Client: Which surface of the target does this binder cover? The target is hemolysin expression modulating protein from Gammaproteobacteria, and the binder is a nanobody.

Target sequence: MKFIESIKDKENLQKKYLMRFRRCSSLDTLEKVFDSLRDKLSGKELDAMMSASDHRRAEITHNTLWDKVPASAWRNVK

Starting nanobody: QVQLQESGGGLVQAGGSLRLSCAASGSIGRLLAMDWDRQAPGKQRELVATINNAGTIAYADSVKGRFTISRDNAKNTVYLQMNSLKPEDTAVYYCNALYQVSPDEIREYWGQGTQVTVSS

This is the structural model for those sequences.
Amino acid sequence: MKFIESIKDKENLQKKYLMRFRRCSSLDTLEKVFDSLRDKLSGKELDAMMSASDHRRAEITHNTLWDKVPASAWRNVK
Amino acid sequence: QVQLQESGGGLVQAGGSLRLSCAASGSIGRLLAMDWDRQAPGKQRELVATINNAGTIAYADSVKGRFTISRDNAKNTVYLQMNSLKPEDTAVYYCNALYQVSPDEIREYWGQGTQVTVSS
């Protein structure tokens, strides 16, 4: 139960940050927003934000939106 | 200085529609994106829809297929068409704008919010 809840919490946080990162249309903009957030966050929230930034970086690089980054495009996330 | 003015909120029955508007005035830099967020009592603020300066649009899963964001560049105005409204859509809806204000600085600006209430 707590294990499943922890997975859902991270997924929800990651979706939250991914939506925020979709405001960025370039890698330059994304890196500036990422750097600002990295300095303010810690723990689980930082981990979720970093995962979301990798997802958005892949989207910008491939000029495509995904709910889940395809394995072939996945470079900076598990 | 940038100011955001929301309008179009109100009380509507479930299944109904509303159209929110947000006009940005003033100039401080380059507009990167405009968004709609919402916050229900006791809940965290949630990004609902975004449109960026490249025309990329994204929606929260909870509103896909029901809400549509659009932009009128000539008026610096963003709209949220909300169809098939549900009681769970009840919230204060906030307009947000993301600006590049200098080569190294990005700022967010928020409107004051407009109440949307969906009765069952």

Consultant: It covers a largely helical, positively charged patch that includes the target's R20, R22, R23 and K32, along with loop residues S25, L65 and D67. Numbering is sequential along each chain, without an antibody scheme. All structures and binding effects here are model predictions, not experimental results.

Client: The first round pairs L to F at position 32 in CDR1 with I to F at position 106 in CDR3. What happens?

Consultant: The pair is predicted to diminish binding sharply. Binder L32 grazes target R23 and T29, and I106 rests against target T29 and K32. With both rings, no reliable pose emerges, possibly through crowding. The starting design remains the current lead.

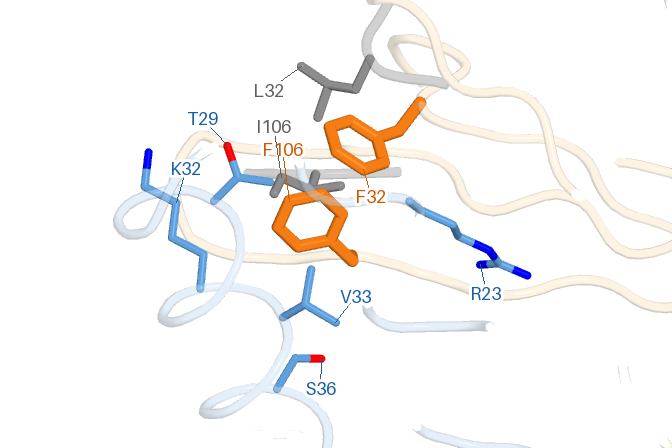
Edits L to F at position 32 and I to F at position 106 near target R23, T29 and K32, with old side chains gray, new ones orange and target residues blue. Only one of the repeated predictions is pictured each time, with dashes for its possible hydrogen bonds; the discussion ignores those that don't recur across predictions.

Client: What about N to Y at position 53 in CDR2, with E to G at position 108 in CDR3?

Consultant: That variant is predicted to bind much more weakly. The edits remove the side chains that hydrogen-bond to target S25 and form a salt bridge with target R23. Either loss could explain why no dependable pose remains.

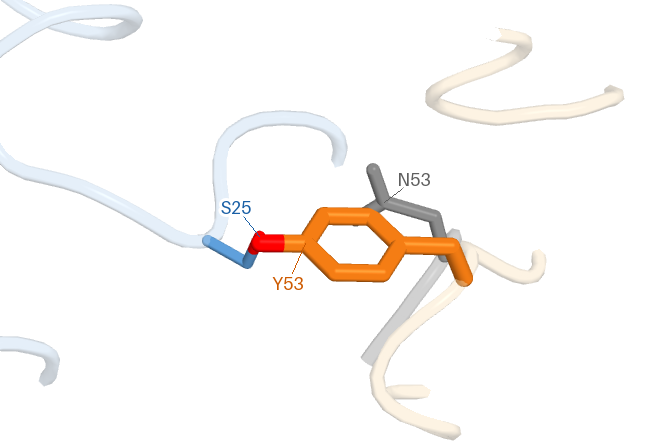
The edit N to Y at position 53, beside target S25.

Client: And N to D at position 53, with A to G at position 54?

Consultant: This design is predicted to bind more tightly and becomes the current lead, carrying both edits forward. D53 keeps the hydrogen bond to target S25, which position 54 still only brushes. A negative charge may suit this basic surface, but the contacts show no cause, and neither edit can take sole credit.

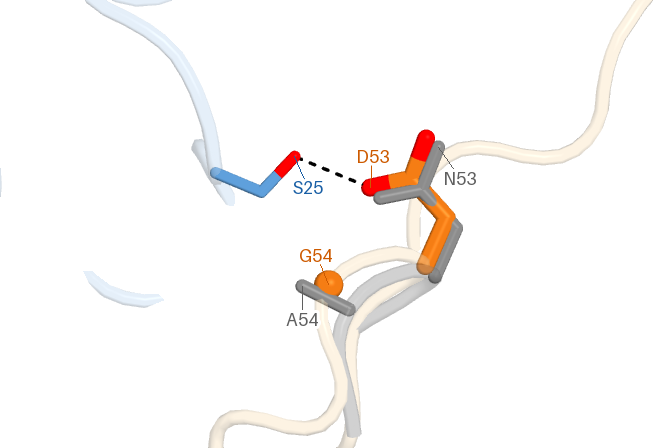
Edits N to D at position 53 and A to G at position 54, near target S25.

Client: How does N to S at position 52, also in CDR2, fare?

Consultant: It is predicted to diminish binding greatly. Binder N52 hydrogen-bonds to the backbone of target R22 and lies against R23 and S25. Serine keeps only the R23 contact, probably being too short to reach that backbone. Binder A58 also loses target M19.

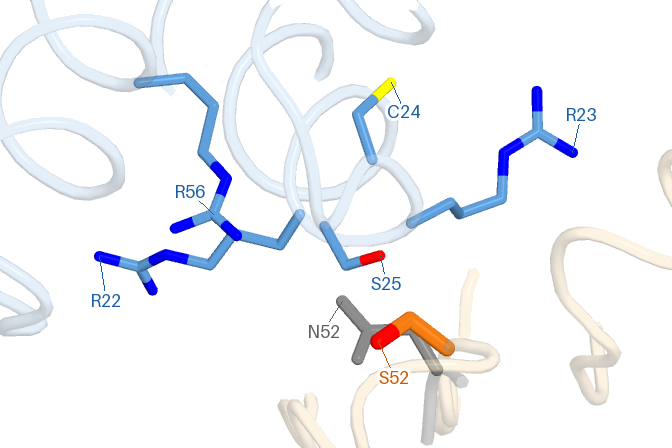
The edit N to S at position 52, with target R22, R23 and S25.

Client: Suppose we combine N to K at position 52 with I to Y at position 57?

Consultant: The combination is predicted to bind far more weakly, with no credible pose. Lysine replaces the hydrogen-bonding amide with a positive charge near target arginines, a plausible mismatch. Binder I57 hardly meets target L65, though its larger replacement may contribute.

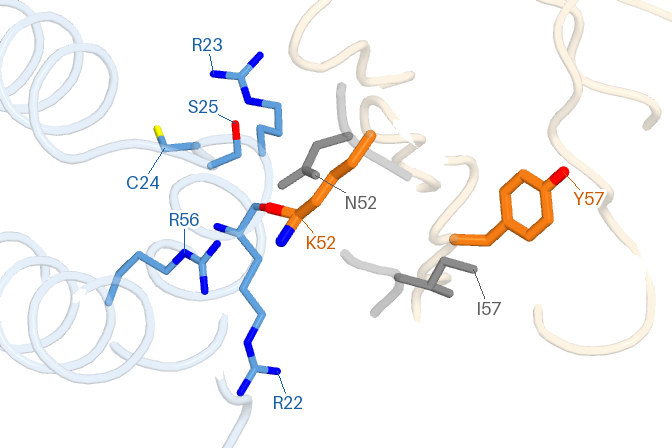
Edits N to K at position 52 and I to Y at position 57, with target R22, R23 and S25.

Client: What follows from D to Y at position 53 and D to Y at position 104 in CDR3?

Consultant: Together they are predicted to diminish binding severely. Y53 loses the hydrogen bond to target S25 and finds no lasting replacement, while position 104 skims target K32 either way. That points toward position 53, although two negative charges also disappear.

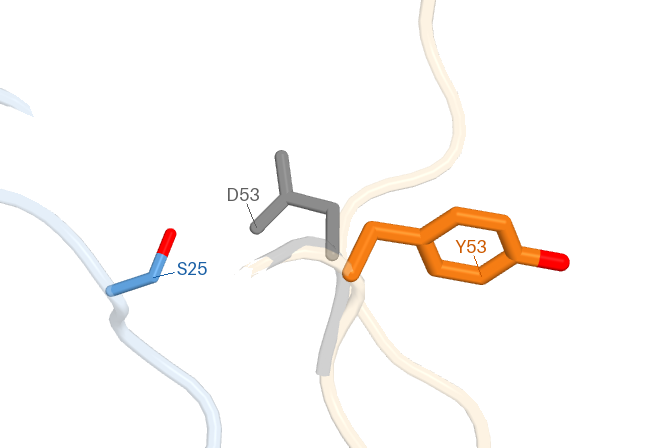
The edit D to Y at position 53, beside target S25.

Client: How about N to L at position 52 with A to S at position 58 in CDR2?

Consultant: This one is predicted to bind much more weakly and has no settled pose. Leucine resembles asparagine in size, but its side chain cannot hydrogen-bond to target R22's backbone. The other edit alters packing against target M19 and R22, so the cause stays uncertain.

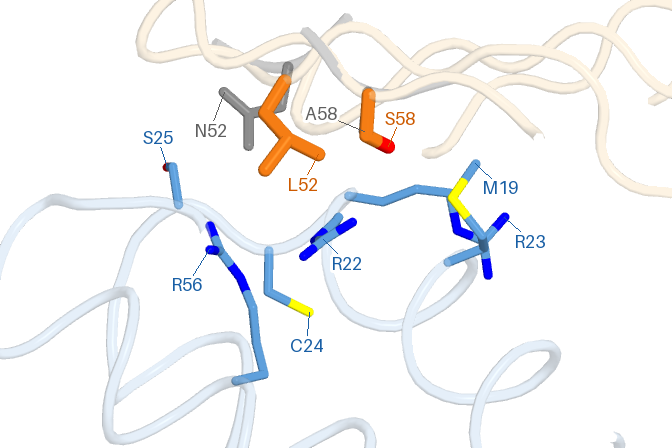
Edits N to L at position 52 and A to S at position 58, overlaid on the earlier pose near target M19, R22 and R23.

Client: And A to V at position 33 in CDR1, with D to Y at position 53?

Consultant: These edits are predicted to diminish binding heavily, leaving no trustworthy pose. Valine adds bulk where binder A33 meets target R23, and tyrosine again replaces the partner of target S25. Either could be responsible.

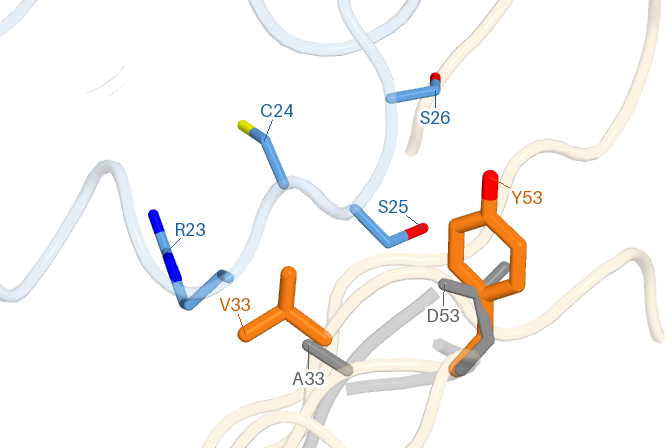
Edits A to V at position 33 and D to Y at position 53, overlaid on the earlier pose near target R23 and S25.

Client: What does T to V at position 50 in CDR2 do?

Consultant: It is predicted to boost binding, and it joins the current lead. Threonine only skims target M19 and R23, whereas valine packs against R22 and R23. Replacing a hydroxyl with a methyl probably suits the arginines' hydrocarbon stems. Binder E108 also gains a salt bridge to target R20, while A58 loses contact with R22.

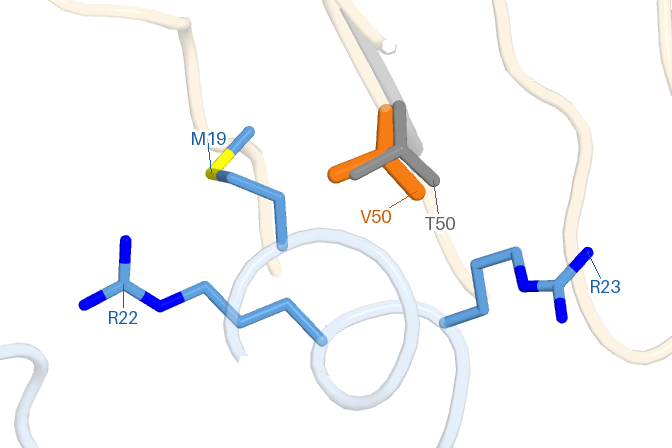
The edit T to V at position 50, with target M19, R22 and R23.

Client: What about L to F at position 98 in CDR3?

Consultant: The variant is predicted to bind about equally well, so the current lead stands. The ring keeps leucine's contact with target R23 and reaches target V33, but binder E108 loses its bridge to R20. These changes may offset each other.

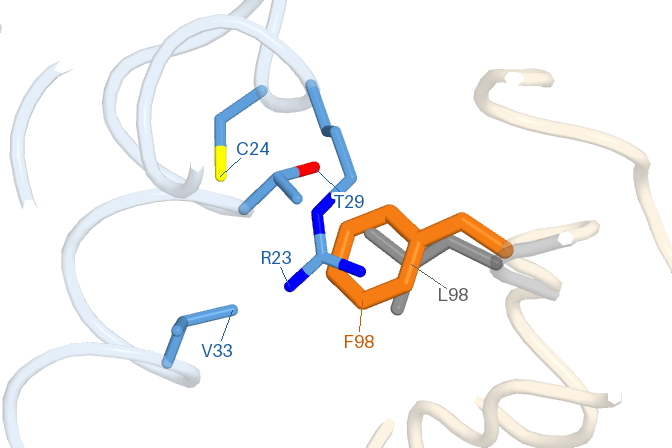
The edit L to F at position 98, with target R23 and V33.

Client: And A to S at position 58, with L to M at position 98?

Consultant: Binding is predicted to stay much the same, and neither edit is kept. Serine retains target M19 and adds packing and a hydrogen bond with R22. Methionine still meets target R23, while binder E108 again loses R20. Serine's tolerance here suggests that L52 drove the earlier decline, though the lead has since changed.

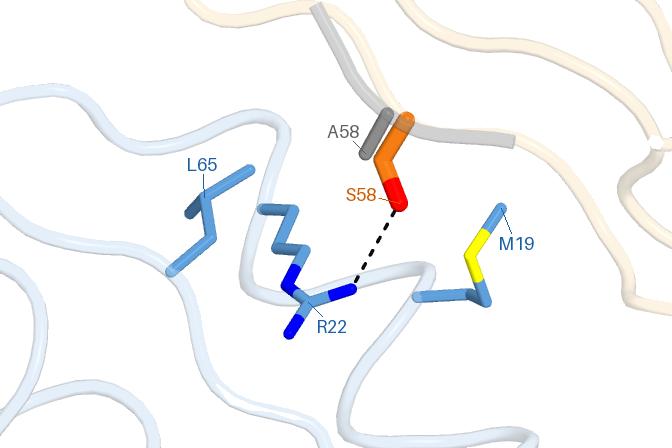
The edit A to S at position 58, with target M19, R22 and L65.

Client: How does A to R at position 58 compare?

Consultant: It is predicted to bind far more weakly. Alanine sits against target M19, but arginine yields no convincing pose. A long, positive side chain may crowd this spot or repel target R22.

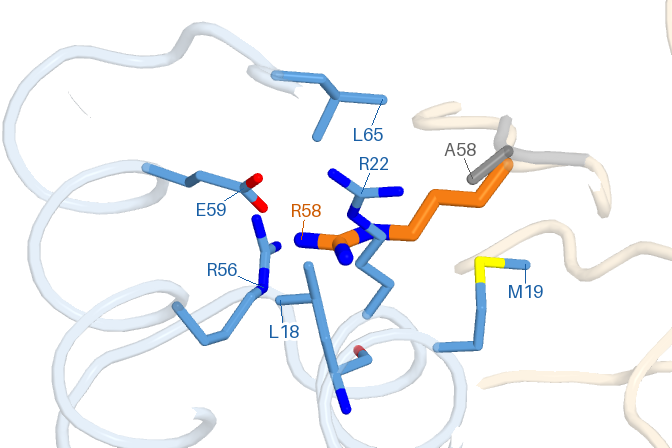
The edit A to R at position 58, overlaid on the earlier pose near target M19, R22 and R56.

Client: What happens with N to F at position 52?

Consultant: The edit is predicted to diminish binding markedly. The nanobody adopts a different pose, with F52 against target V33 and L37 instead of R22, R23 and S25. The ring apparently cannot fill the amide's role.

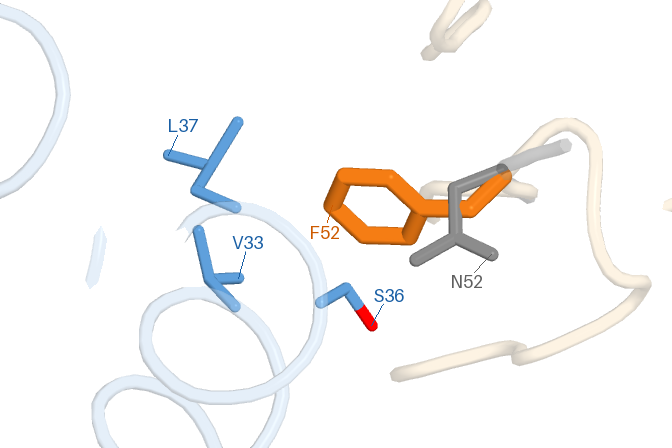
The edit N to F at position 52, with the old binder overlaid on the new pose near target V33, S36 and L37.

Client: Consider D to W at position 35 in CDR1, with E to W at position 108.

Consultant: That design is predicted to bind much more weakly, without a reliable pose. Binder D35 forms a salt bridge with target R23, and E108 with both R20 and R23. Tryptophans remove those charges and add bulk, and either effect could matter.

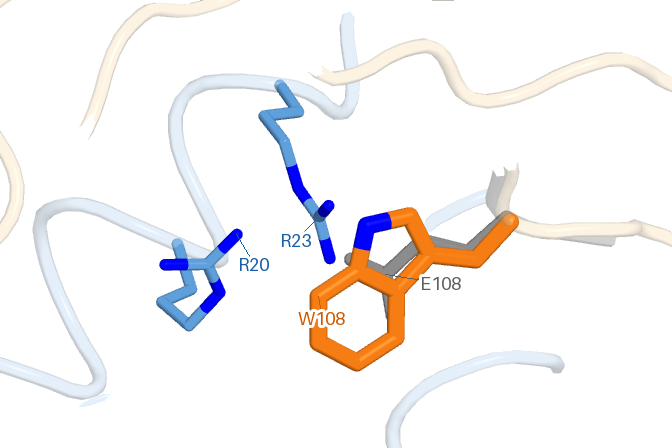
The edit E to W at position 108, overlaid on the earlier pose near target R20 and R23.

Client: What about N to S at position 52, now that V50 is present?

Consultant: It is predicted to diminish binding, though less steeply than before. Serine hydrogen-bonds to target S25 but gives up the R22 backbone bond and the R23 packing, apparently a poor trade. Binder A58 regains target R22, and E108 loses R20.

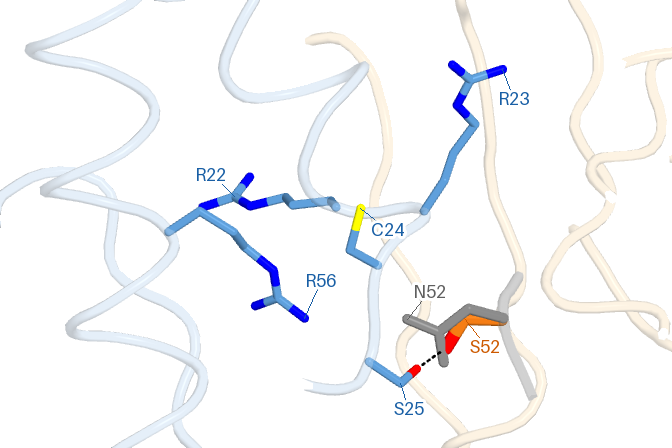
The edit N to S at position 52, with target R22, R23 and S25.

Client: And N to L at position 52, with L to V at position 98?

Consultant: The pair is predicted to bind far more weakly, and no clear pose forms. Leucine again removes the bond to target R22's backbone, the likelier cause, though the shorter valine might also lose contact with target R23.

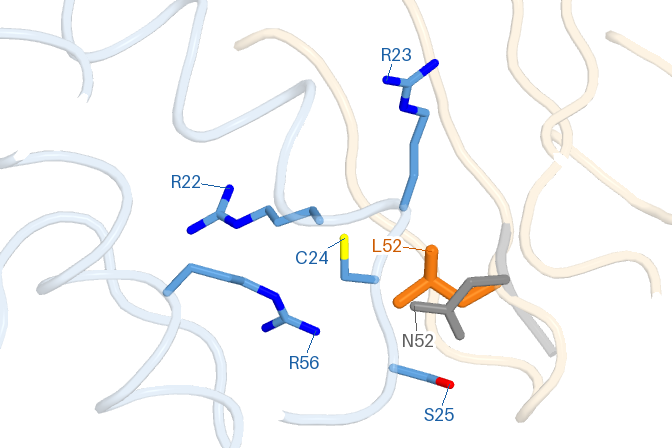
The edit N to L at position 52, overlaid on the earlier pose near target R22, R23 and S25.

Client: How about L to I at position 32, with N to K at position 52?

Consultant: This combination is predicted to diminish binding drastically, again without a dependable pose. Binder L32 only brushes target R23 and T29, so losing N52's hydrogen bond and packing seems the stronger explanation.

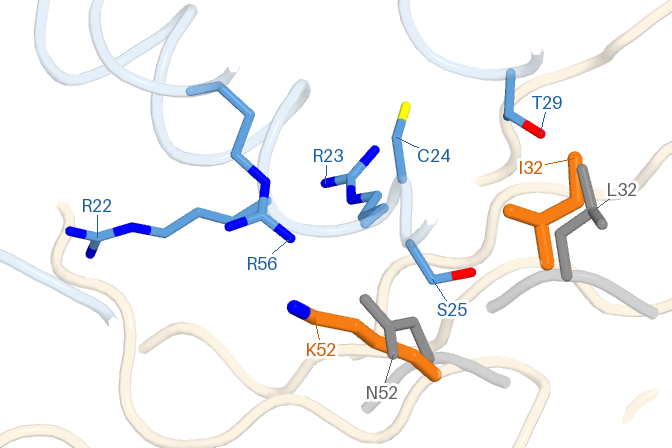
Edits L to I at position 32 and N to K at position 52, with target R22, R23 and T29.

Client: What comes of A to Y at position 33, with P to E at position 103 in CDR3?

Consultant: The result is predicted to bind much more weakly. Y33 hydrogen-bonds to target R23 and reaches C24, and binder D35 and N52 gain contacts with R23. However, position 103 loses its backbone hydrogen bond to target K32, and binder V50, A58 and L98 lose packing on R22, M19 and R23, respectively. Either edit may unsettle the fit.

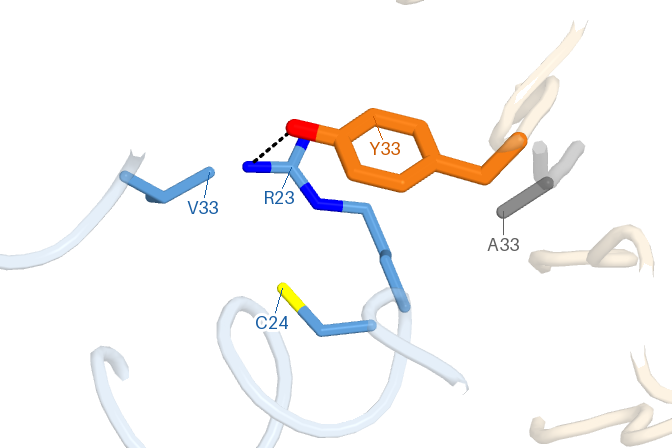
The edit A to Y at position 33, with target R23, C24 and V33.

Client: And A to P at position 33?

Consultant: It is predicted to bind more weakly. Proline meets target R23 as alanine does. Binder E108 loses target R20, but that also happens in variants with no predicted penalty, so the contacts leave this unexplained.

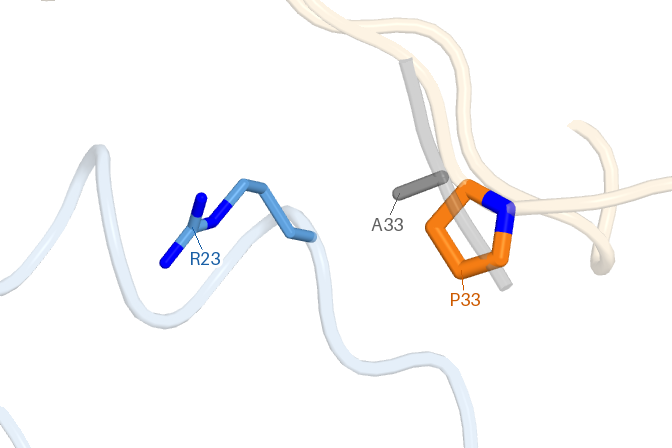
The edit A to P at position 33, beside target R23.

Client: Which design is best overall?

Consultant: The current lead, which carries T to V at position 50, N to D at position 53 and A to G at position 54. It is predicted to bind much more tightly than the start, with moderate confidence in the modelled interface.

Final nanobody: QVQLQESGGGLVQAGGSLRLSCAASGSIGRLLAMDWDRQAPGKQRELVAVINDGGTIAYADSVKGRFTISRDNAKNTVYLQMNSLKPEDTAVYYCNALYQVSPDEIREYWGQGTQVTVSS

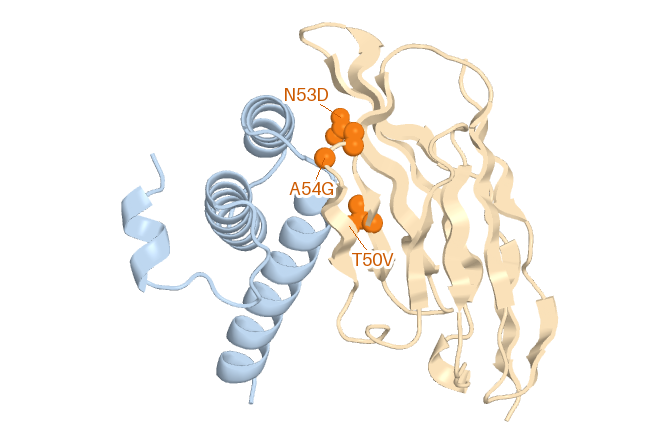
The whole final complex, with the target pale blue, the binder pale orange and side chains that differ from the start as orange spheres.

Client: So what does this target want from a binder?

Consultant: The predictions favor surrounding target R23 with acids and compact packing: binder D35 and E108 supply salt bridges, N96 a hydrogen bond, and A33, V50 and L98 nonpolar contact. In CDR2, they favor asparagine at 52 for target R22's backbone, valine over threonine at 50, and D53 with G54 beside target S25. Binder P103 and I106 hold the side around target K32. Framework D37, L47 and K64 meet target R20, M19 and D67, respectively, but no round tests them.

Position 98 appears to accept leucine, methionine or phenylalanine, and position 58 alanine or serine. The predictions argue against replacing N52, or placing arginine at 58 or proline at 33. They also discourage tyrosine at 53, bulk at 33 and removing the acids facing target R23, though that evidence comes only from paired edits.